# Shaping a minibinder against RimM

The ribosome maturation factor RimM from Pseudomonadota posed a problem of mixed chemistry. Its binding site placed nonpolar side chains beside acidic residues and the backbone of several loops, so a binder had to cover greasy surface without leaving polar groups buried and unpaired.

Target sequence: MAAARDRANGGAGASAPTPAAAPVPGGERRVTLAAITGAHGLGGEVRLKLFTDDAEALGRYRTLDAAGRALRLLSVRAAGPGAIARFEGISDRSAAEALRGTALTVARSELPPLAEGEYYHADLIGLPVHPVDEAGTGPQFGTVVAVENFGAGDVIDIRREDGRTVMAPMHAATLDDGMIRVERPFLES

Starting 94-residue minibinder: IKELEERLRELERNGASPEEIRRVRSELRFKKDLPEFRRRKERGENLNVKIFEKMSEDEKEIIRAIQRQPGHANAKPIRRQRPGESDEEWERRQ

In silico complex, binder last:
Amino acid sequence: MAAARDRANGGAGASAPTPAAAPVPGGERRVTLAAITGAHGLGGEVRLKLFTDDAEALGRYRTLDAAGRALRLLSVRAAGPGAIARFEGISDRSAAEALRGTALTVARSELPPLAEGEYYHADLIGLPVHPVDEAGTGPQFGTVVAVENFGAGDVIDIRREDGRTVMAPMHAATLDDGMIRVERPFLES
Amino acid sequence: IKELEERLRELERNGASPEEIRRVRSELRFKKDLPEFRRRKERGENLNVKIFEKMSEDEKEIIRAIQRQPGHANAKPIRRQRPGESDEEWERRQ
Repeated sequence: MAAARDRANGGAGASAPTPAAAPVPGGERRVTLAAITGAHGLGGEVRLKLFTDDAEALGRYRTLDAAGRALRLLSVRAAGPGAIARFEGISDRSAAEALRGTALTVARSELPPLAEGEYYHADLIGLPVHPVDEAGTGPQFGTVVAVENFGAGDVIDIRREDGRTVMAPMHAATLDDGMIRVERPFLES
Repeated sequence: IKELEERLRELERNGASPEEIRRVRSELRFKKDLPEFRRRKERGENLNVKIFEKMSEDEKEIIRAIQRQPGHANAKPIRRQRPGESDEEWERRQ
């Protein structure tokens, strides 16, 4: 009975797997590392603007996703304010230009670990926000939908049930127990 | 804003605790900055991307389009403040 071998080999995981089941979409967030801004030259290299610190930080990744297409990173180098990269299978200007406007992403799990108490911006997206003051923590105010920086430190965008968004400074926020507590005066628009 | 400015003057005049004064100053600063943050958001001038201000307008529009995608997230970390580290030291590490 060949079927019995599969069950025995798989131990805990094979008895009734969902075949080819993708990870739960909410459990494997994509995070943006760079944007392709156009072709560089005629040989398939692309120009990048980086969301990482530098080209070397990007170069640690073997494979990047571009709009659902997995691209193997062959090389990346600093080039003025940005970078130039080569991907396997992208070998001429026409192919490179077709990637213009594409974000290069990885799964959140592929990011380097951080020290205890540190977070990626991506870790905050989707968390509940509660006001806090001297009386304690209030009921949920909204949900984080973005973390941005407009020149004066990180700001979280919070969406309310009514669809409005409210900005609050990250310095007035504390992440604990899977929620973000924000000092109440900063939630008053 | 004027109400916060008046409250700050009263707290300073009355010798309120430095911590209460600091909180009101922080709130005032944020609320004064908020209209500019909204304008920058409308223009797609998110500064999470290094060297954004040196980009061509075509490049900026690509970045704006990506950042407008629902659920967009980048890989920038938020570093914790260490025990005994001043706010200024911590901000320099961000």

All structures were computer models, and all outcomes were predictions drawn from them rather than measurements. Each variant was made from, and compared with, the incumbent, meaning the best design up to that point. Mutations always refer to the binder.

## Helix 2 and the loop after it

L34M left predicted binding unchanged. In helix 2 of the binder, leucine and methionine both rested against target M167, suggesting that either nonpolar chain could cover this spot. The starting design remained the incumbent.

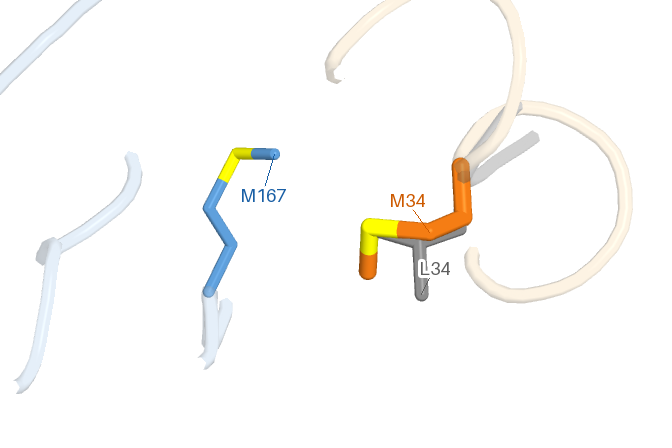
L34M is shown beside target M167, with the old side chain in gray, the new one in orange and the target in blue. Throughout, dashed lines are the polar contacts of just the one model drawn; the discussion ignores those that don't recur across predictions.

F37Y, a turn further along the helix, also ranked about the same and was not kept. Phenylalanine touched target F150, A152 and V155, while tyrosine retained F150 and V155. The added hydroxyl found no hydrogen-bond partner on the target.

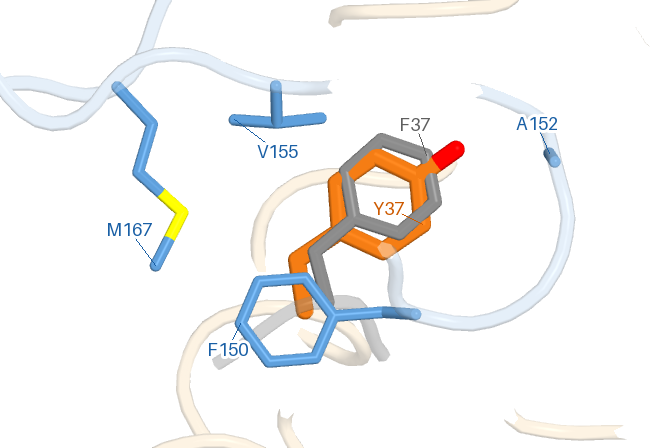
F37Y is shown with target F150, A152, V155 and M167.

E27W made no appreciable difference to predicted binding. The helix 2 glutamate lay against target P185 and F186, near the like charge of target E188. Tryptophan kept both contacts, removed the charge and hydrogen-bonded to target E183, yet this attractive chemistry did not displace the incumbent.

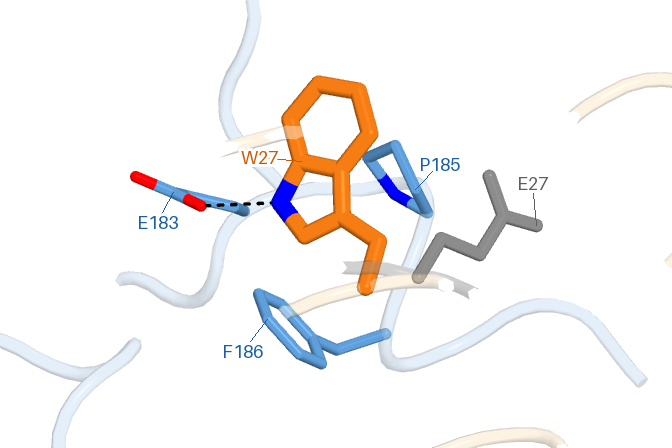
E27W is shown with target E183, P185 and F186.

M55Y, in the loop after helix 2, ranked level with the incumbent. Tyrosine preserved methionine's contact with target K49, reached target P81 and hydrogen-bonded to its backbone. The extra contacts brought no predicted advantage, so methionine stayed.

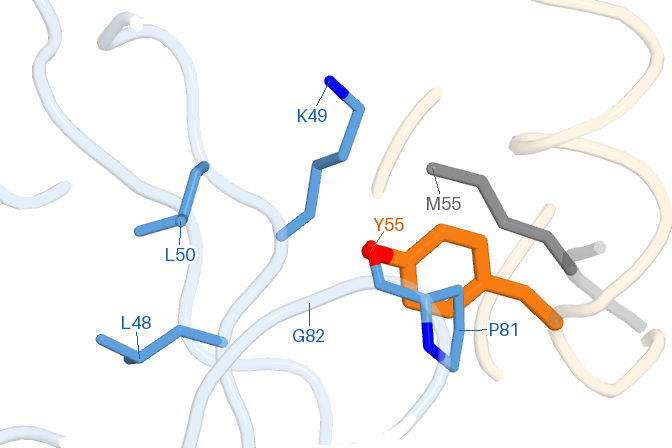
M55Y is shown among target L48, K49, L50, P81 and G82.

## The loop after helix 3 and the face of helix 2

R80P was predicted to bind more tightly and became the incumbent. In the loop after helix 3, arginine had touched target G117 and made a backbone hydrogen bond to target E118, whereas proline only grazed the surface. Nearby, binder K76 switched its backbone pairing from target H121 to F51. Because proline restricts the backbone, the gain may have come from the shape of the loop.

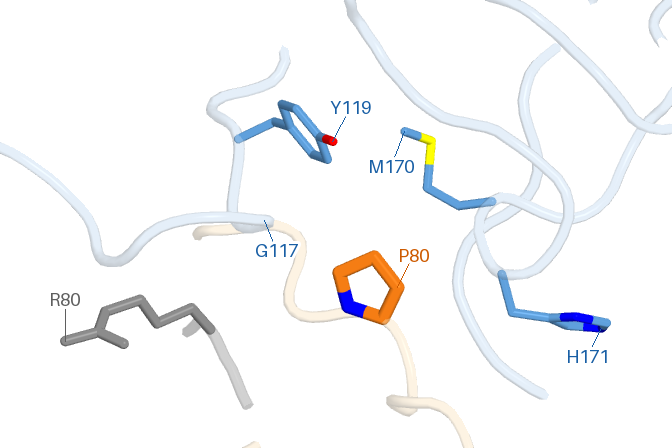
R80P is shown near target G117, Y119, M170 and H171, with the old binder laid onto the new pose.

Predicted binding was reduced by F37D. In the incumbent, this helix 2 ring covered target F150, A152, V155 and M167, but aspartate reached only F150. Given that tyrosine had been tolerated, a short, charged side chain was probably a poor match for this nonpolar patch.

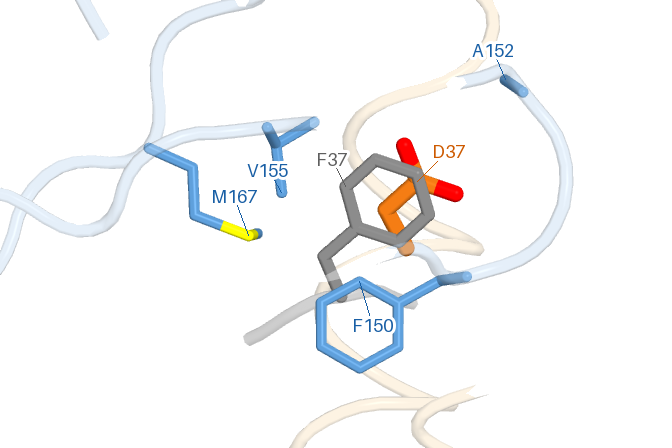
F37D is shown with target F150, A152, V155 and M167.

F30Y ranked about the same as the incumbent and was set aside. Phenylalanine, also in helix 2, nestled against target M167, A168, P169 and F186. Tyrosine held the last three and hydrogen-bonded to the backbone of M167, apparently an even exchange.

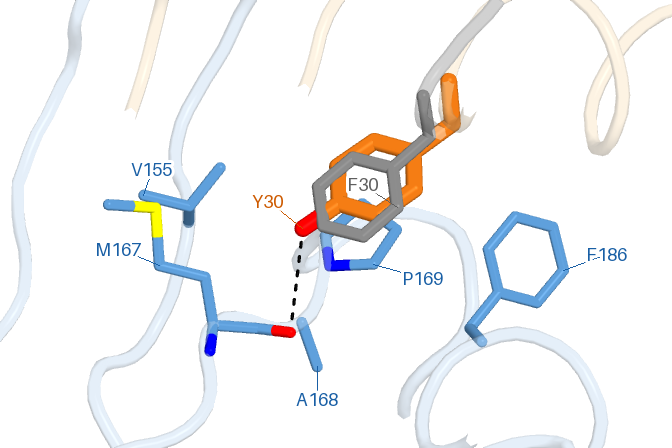
F30Y is shown with target V155, M167, A168, P169 and F186.

The variant combining R40E and R79M was expected to be a far weaker binder. In helix 2, glutamate still touched target F150 but lost arginine's hydrogen bond to its backbone. In the loop, methionine stayed against target E118 but gave up the salt bridges to target D53 and E118. Both mutations made the binder less positive against an acidic site, a plausible cost, although their shares could not be separated.

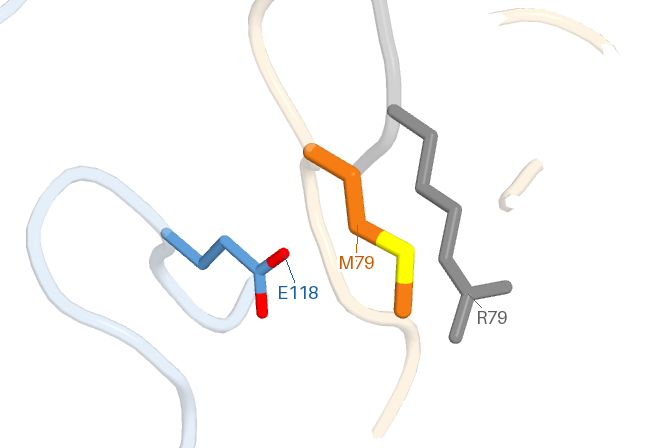
R79M is shown beside target E118, with the old binder laid onto the new pose.

F30V ranked worse. Valine touched only target P169, abandoning M167, A168 and F186, and binder K31 lost its hydrogen bond to the backbone of target P185. The small, branched side chain seemed unable to span the surface that a ring had covered.

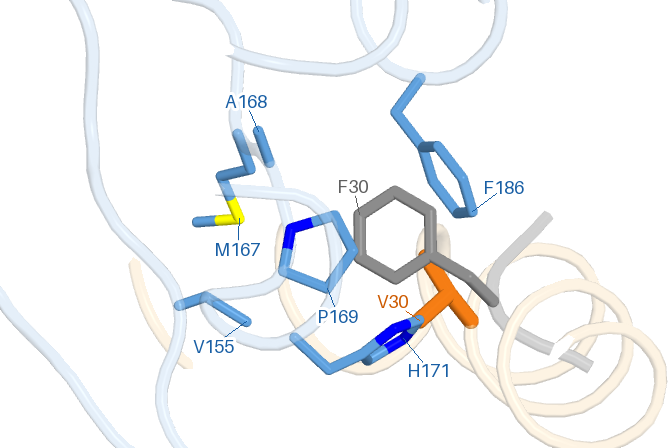
F30V is shown with target V155, M167, A168, P169, H171 and F186.

R79N was predicted to bind more weakly. Asparagine remained in contact with target E118 but, being short and neutral, could not replace the salt bridges to target D53 and E118. This single mutation indicated that the loop arginine mattered independently of binder R40.

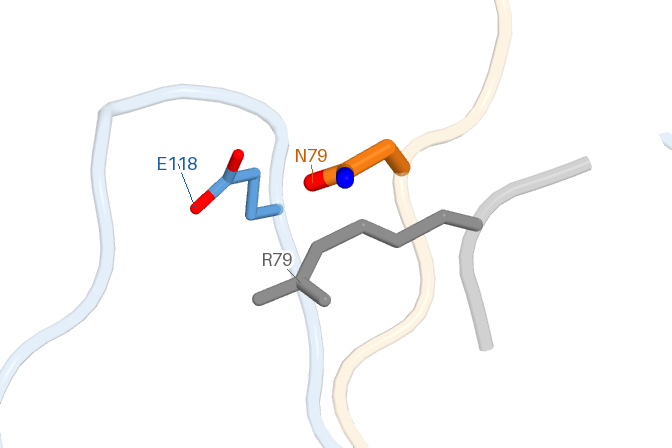
R79N is shown beside target E118, with the old binder superimposed on the new pose.

N74F, earlier in the same loop, was inferior by the score. Phenylalanine kept asparagine's contact with target F51 and added target T32. However, binder K76 moved its backbone pairing from target F51 back to H121, and binder I66 and I78 lost contacts with target A35 and V147, respectively. The bulky ring may have unsettled the surrounding fit.

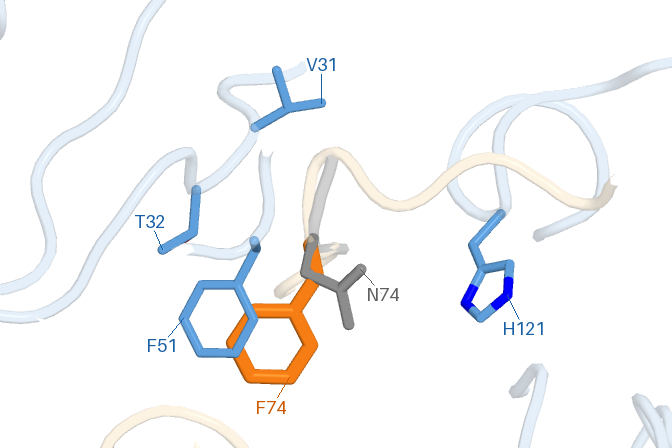
N74F is shown with target V31, T32, F51 and H121.

R79K ranked worse, leaving the R80P design as the incumbent. Lysine preserved the positive charge and the contact with target E118, but formed neither of arginine's salt bridges. Charge alone therefore seemed insufficient, perhaps because the site needed arginine's longer reach and its broad array of hydrogen-bond donors.

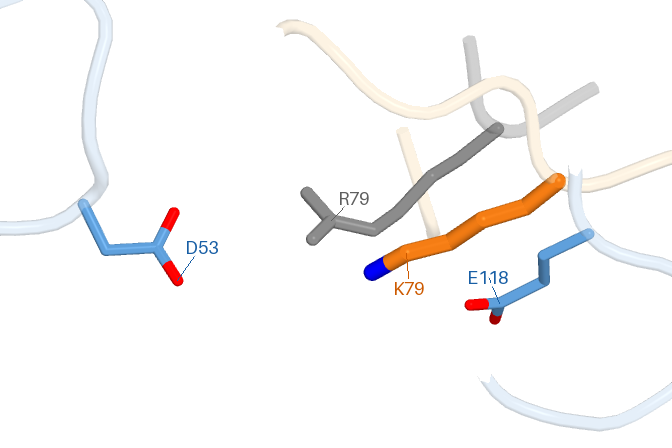
R79K is shown with target D53 and E118.

## The loops flanking helix 3 and the patch around target F186

Together, I51G and K76Q left predicted binding unchanged, and neither was carried forward from this variant. In the loop before helix 3, isoleucine had no consistent target contact, and glycine merely brushed target P81. In the loop after it, glutamine lay against target H121 and paired with its backbone instead of that of target F51. A level result for a pair could not establish that each mutation was neutral.

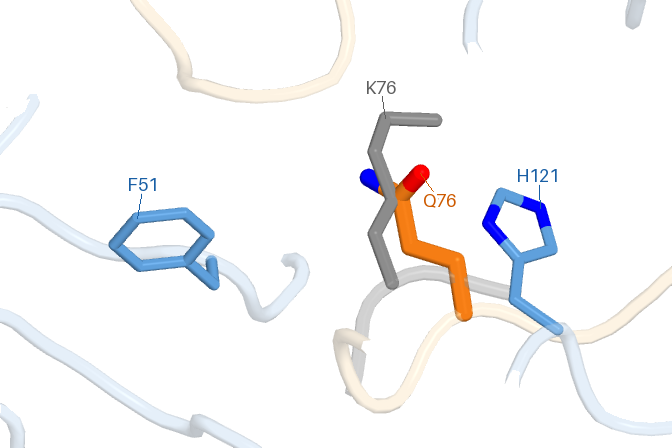
K76Q is shown with target F51 and H121.

E27L with A75D improved predicted binding, and both joined R80P in the incumbent. Leucine kept glutamate's contacts with target P185 and F186, offering those nonpolar residues a nonpolar partner. Aspartate retained alanine's contact with target L33 and added T52, though the backbone pairing with target T32 was lost. Elsewhere, binder N46 and N48 gained hydrogen bonds to the backbone of target N149 and V147, respectively. Either mutation, or both, could have supplied the gain.

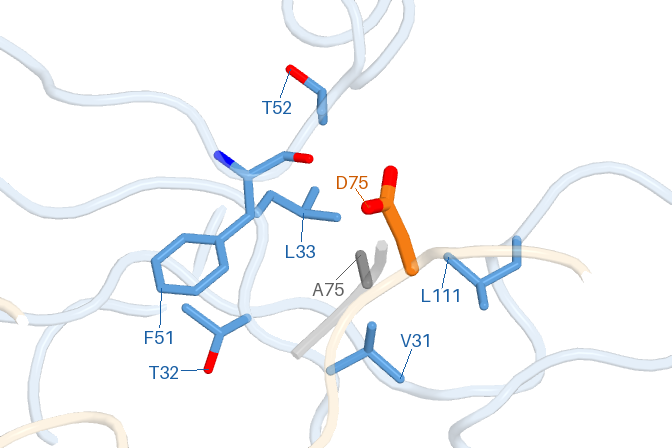
A75D is shown among target V31, T32, L33, F51, T52 and L111.

F30M was expected to be a weaker binder and was dropped. Methionine maintained the contacts with target M167, A168 and P169 but missed F186. Valine had also lost F186, while tyrosine had kept it, suggesting that this position needed an aromatic ring able to cover the whole patch.

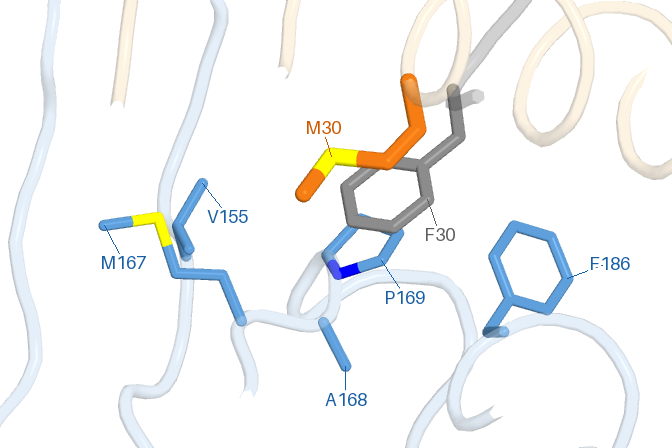
F30M is shown with target V155, M167, A168, P169 and F186.

I51G on its own was superior by the score and was kept. Isoleucine touched target P81 in this incumbent, whereas glycine had no lasting target contact. Meanwhile, binder D75 gained a hydrogen bond to target T52 and a contact with target L111. The local contacts did not explain the improvement, although glycine's flexibility may have let the binder settle differently. The earlier, level variant with I51G had included K76Q and lacked E27L and A75D, so context probably mattered.

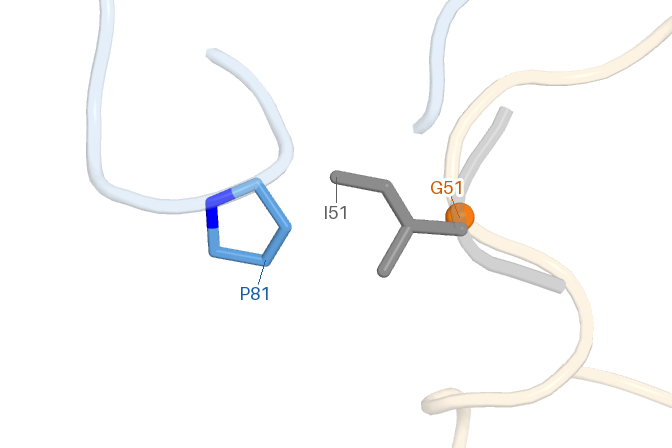
I51G is shown near target P81.

## The whole interface

The best design carried E27L, I51G, A75D and R80P. It ranked far better than the start, and its interface was predicted with confidence.

Final sequence: IKELEERLRELERNGASPEEIRRVRSLLRFKKDLPEFRRRKERGENLNVKGFEKMSEDEKEIIRAIQRQPGHANDKPIRPQRPGESDEEWERRQ

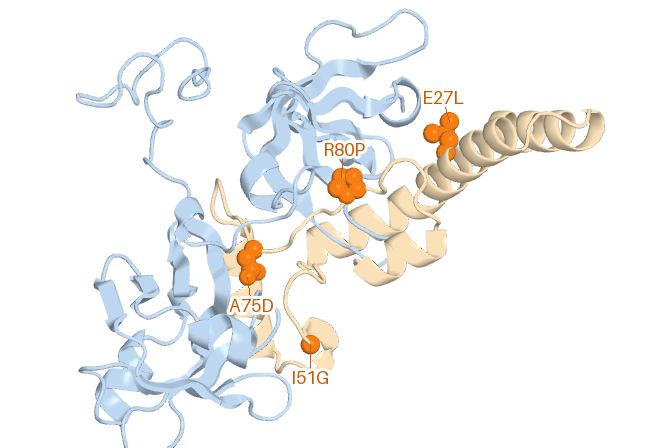
The whole final complex is shown with the target in pale blue, the binder in pale orange and the side chains that differ from the start as orange spheres.

On helix 2, the predictions favored aromatic rings at binder positions 30 and 37, covering the target patches around F186 and F150. Tyrosine was tolerated at either, as was methionine in place of leucine at position 34. Beside this nonpolar face, the best design had leucine at position 27, binder R40 hydrogen-bonded to the backbone of target F150, and binder K41 bridging target E148 and D157. Helix 3 added nonpolar contacts through binder I62, I63 and I66, which, like K41, were never varied.

In the binder's loops, the predictions favored arginine at position 79, facing target E118, along with proline at 80 and, in the final context, glycine at 51. Those last two probably acted through backbone shape. Aspartate at 75 was supported only in combination with leucine at 27. The choices to avoid were valine or methionine at 30, aspartate at 37, phenylalanine at 74, the pairing of R40E with R79M, and the replacement of arginine at 79, even by lysine.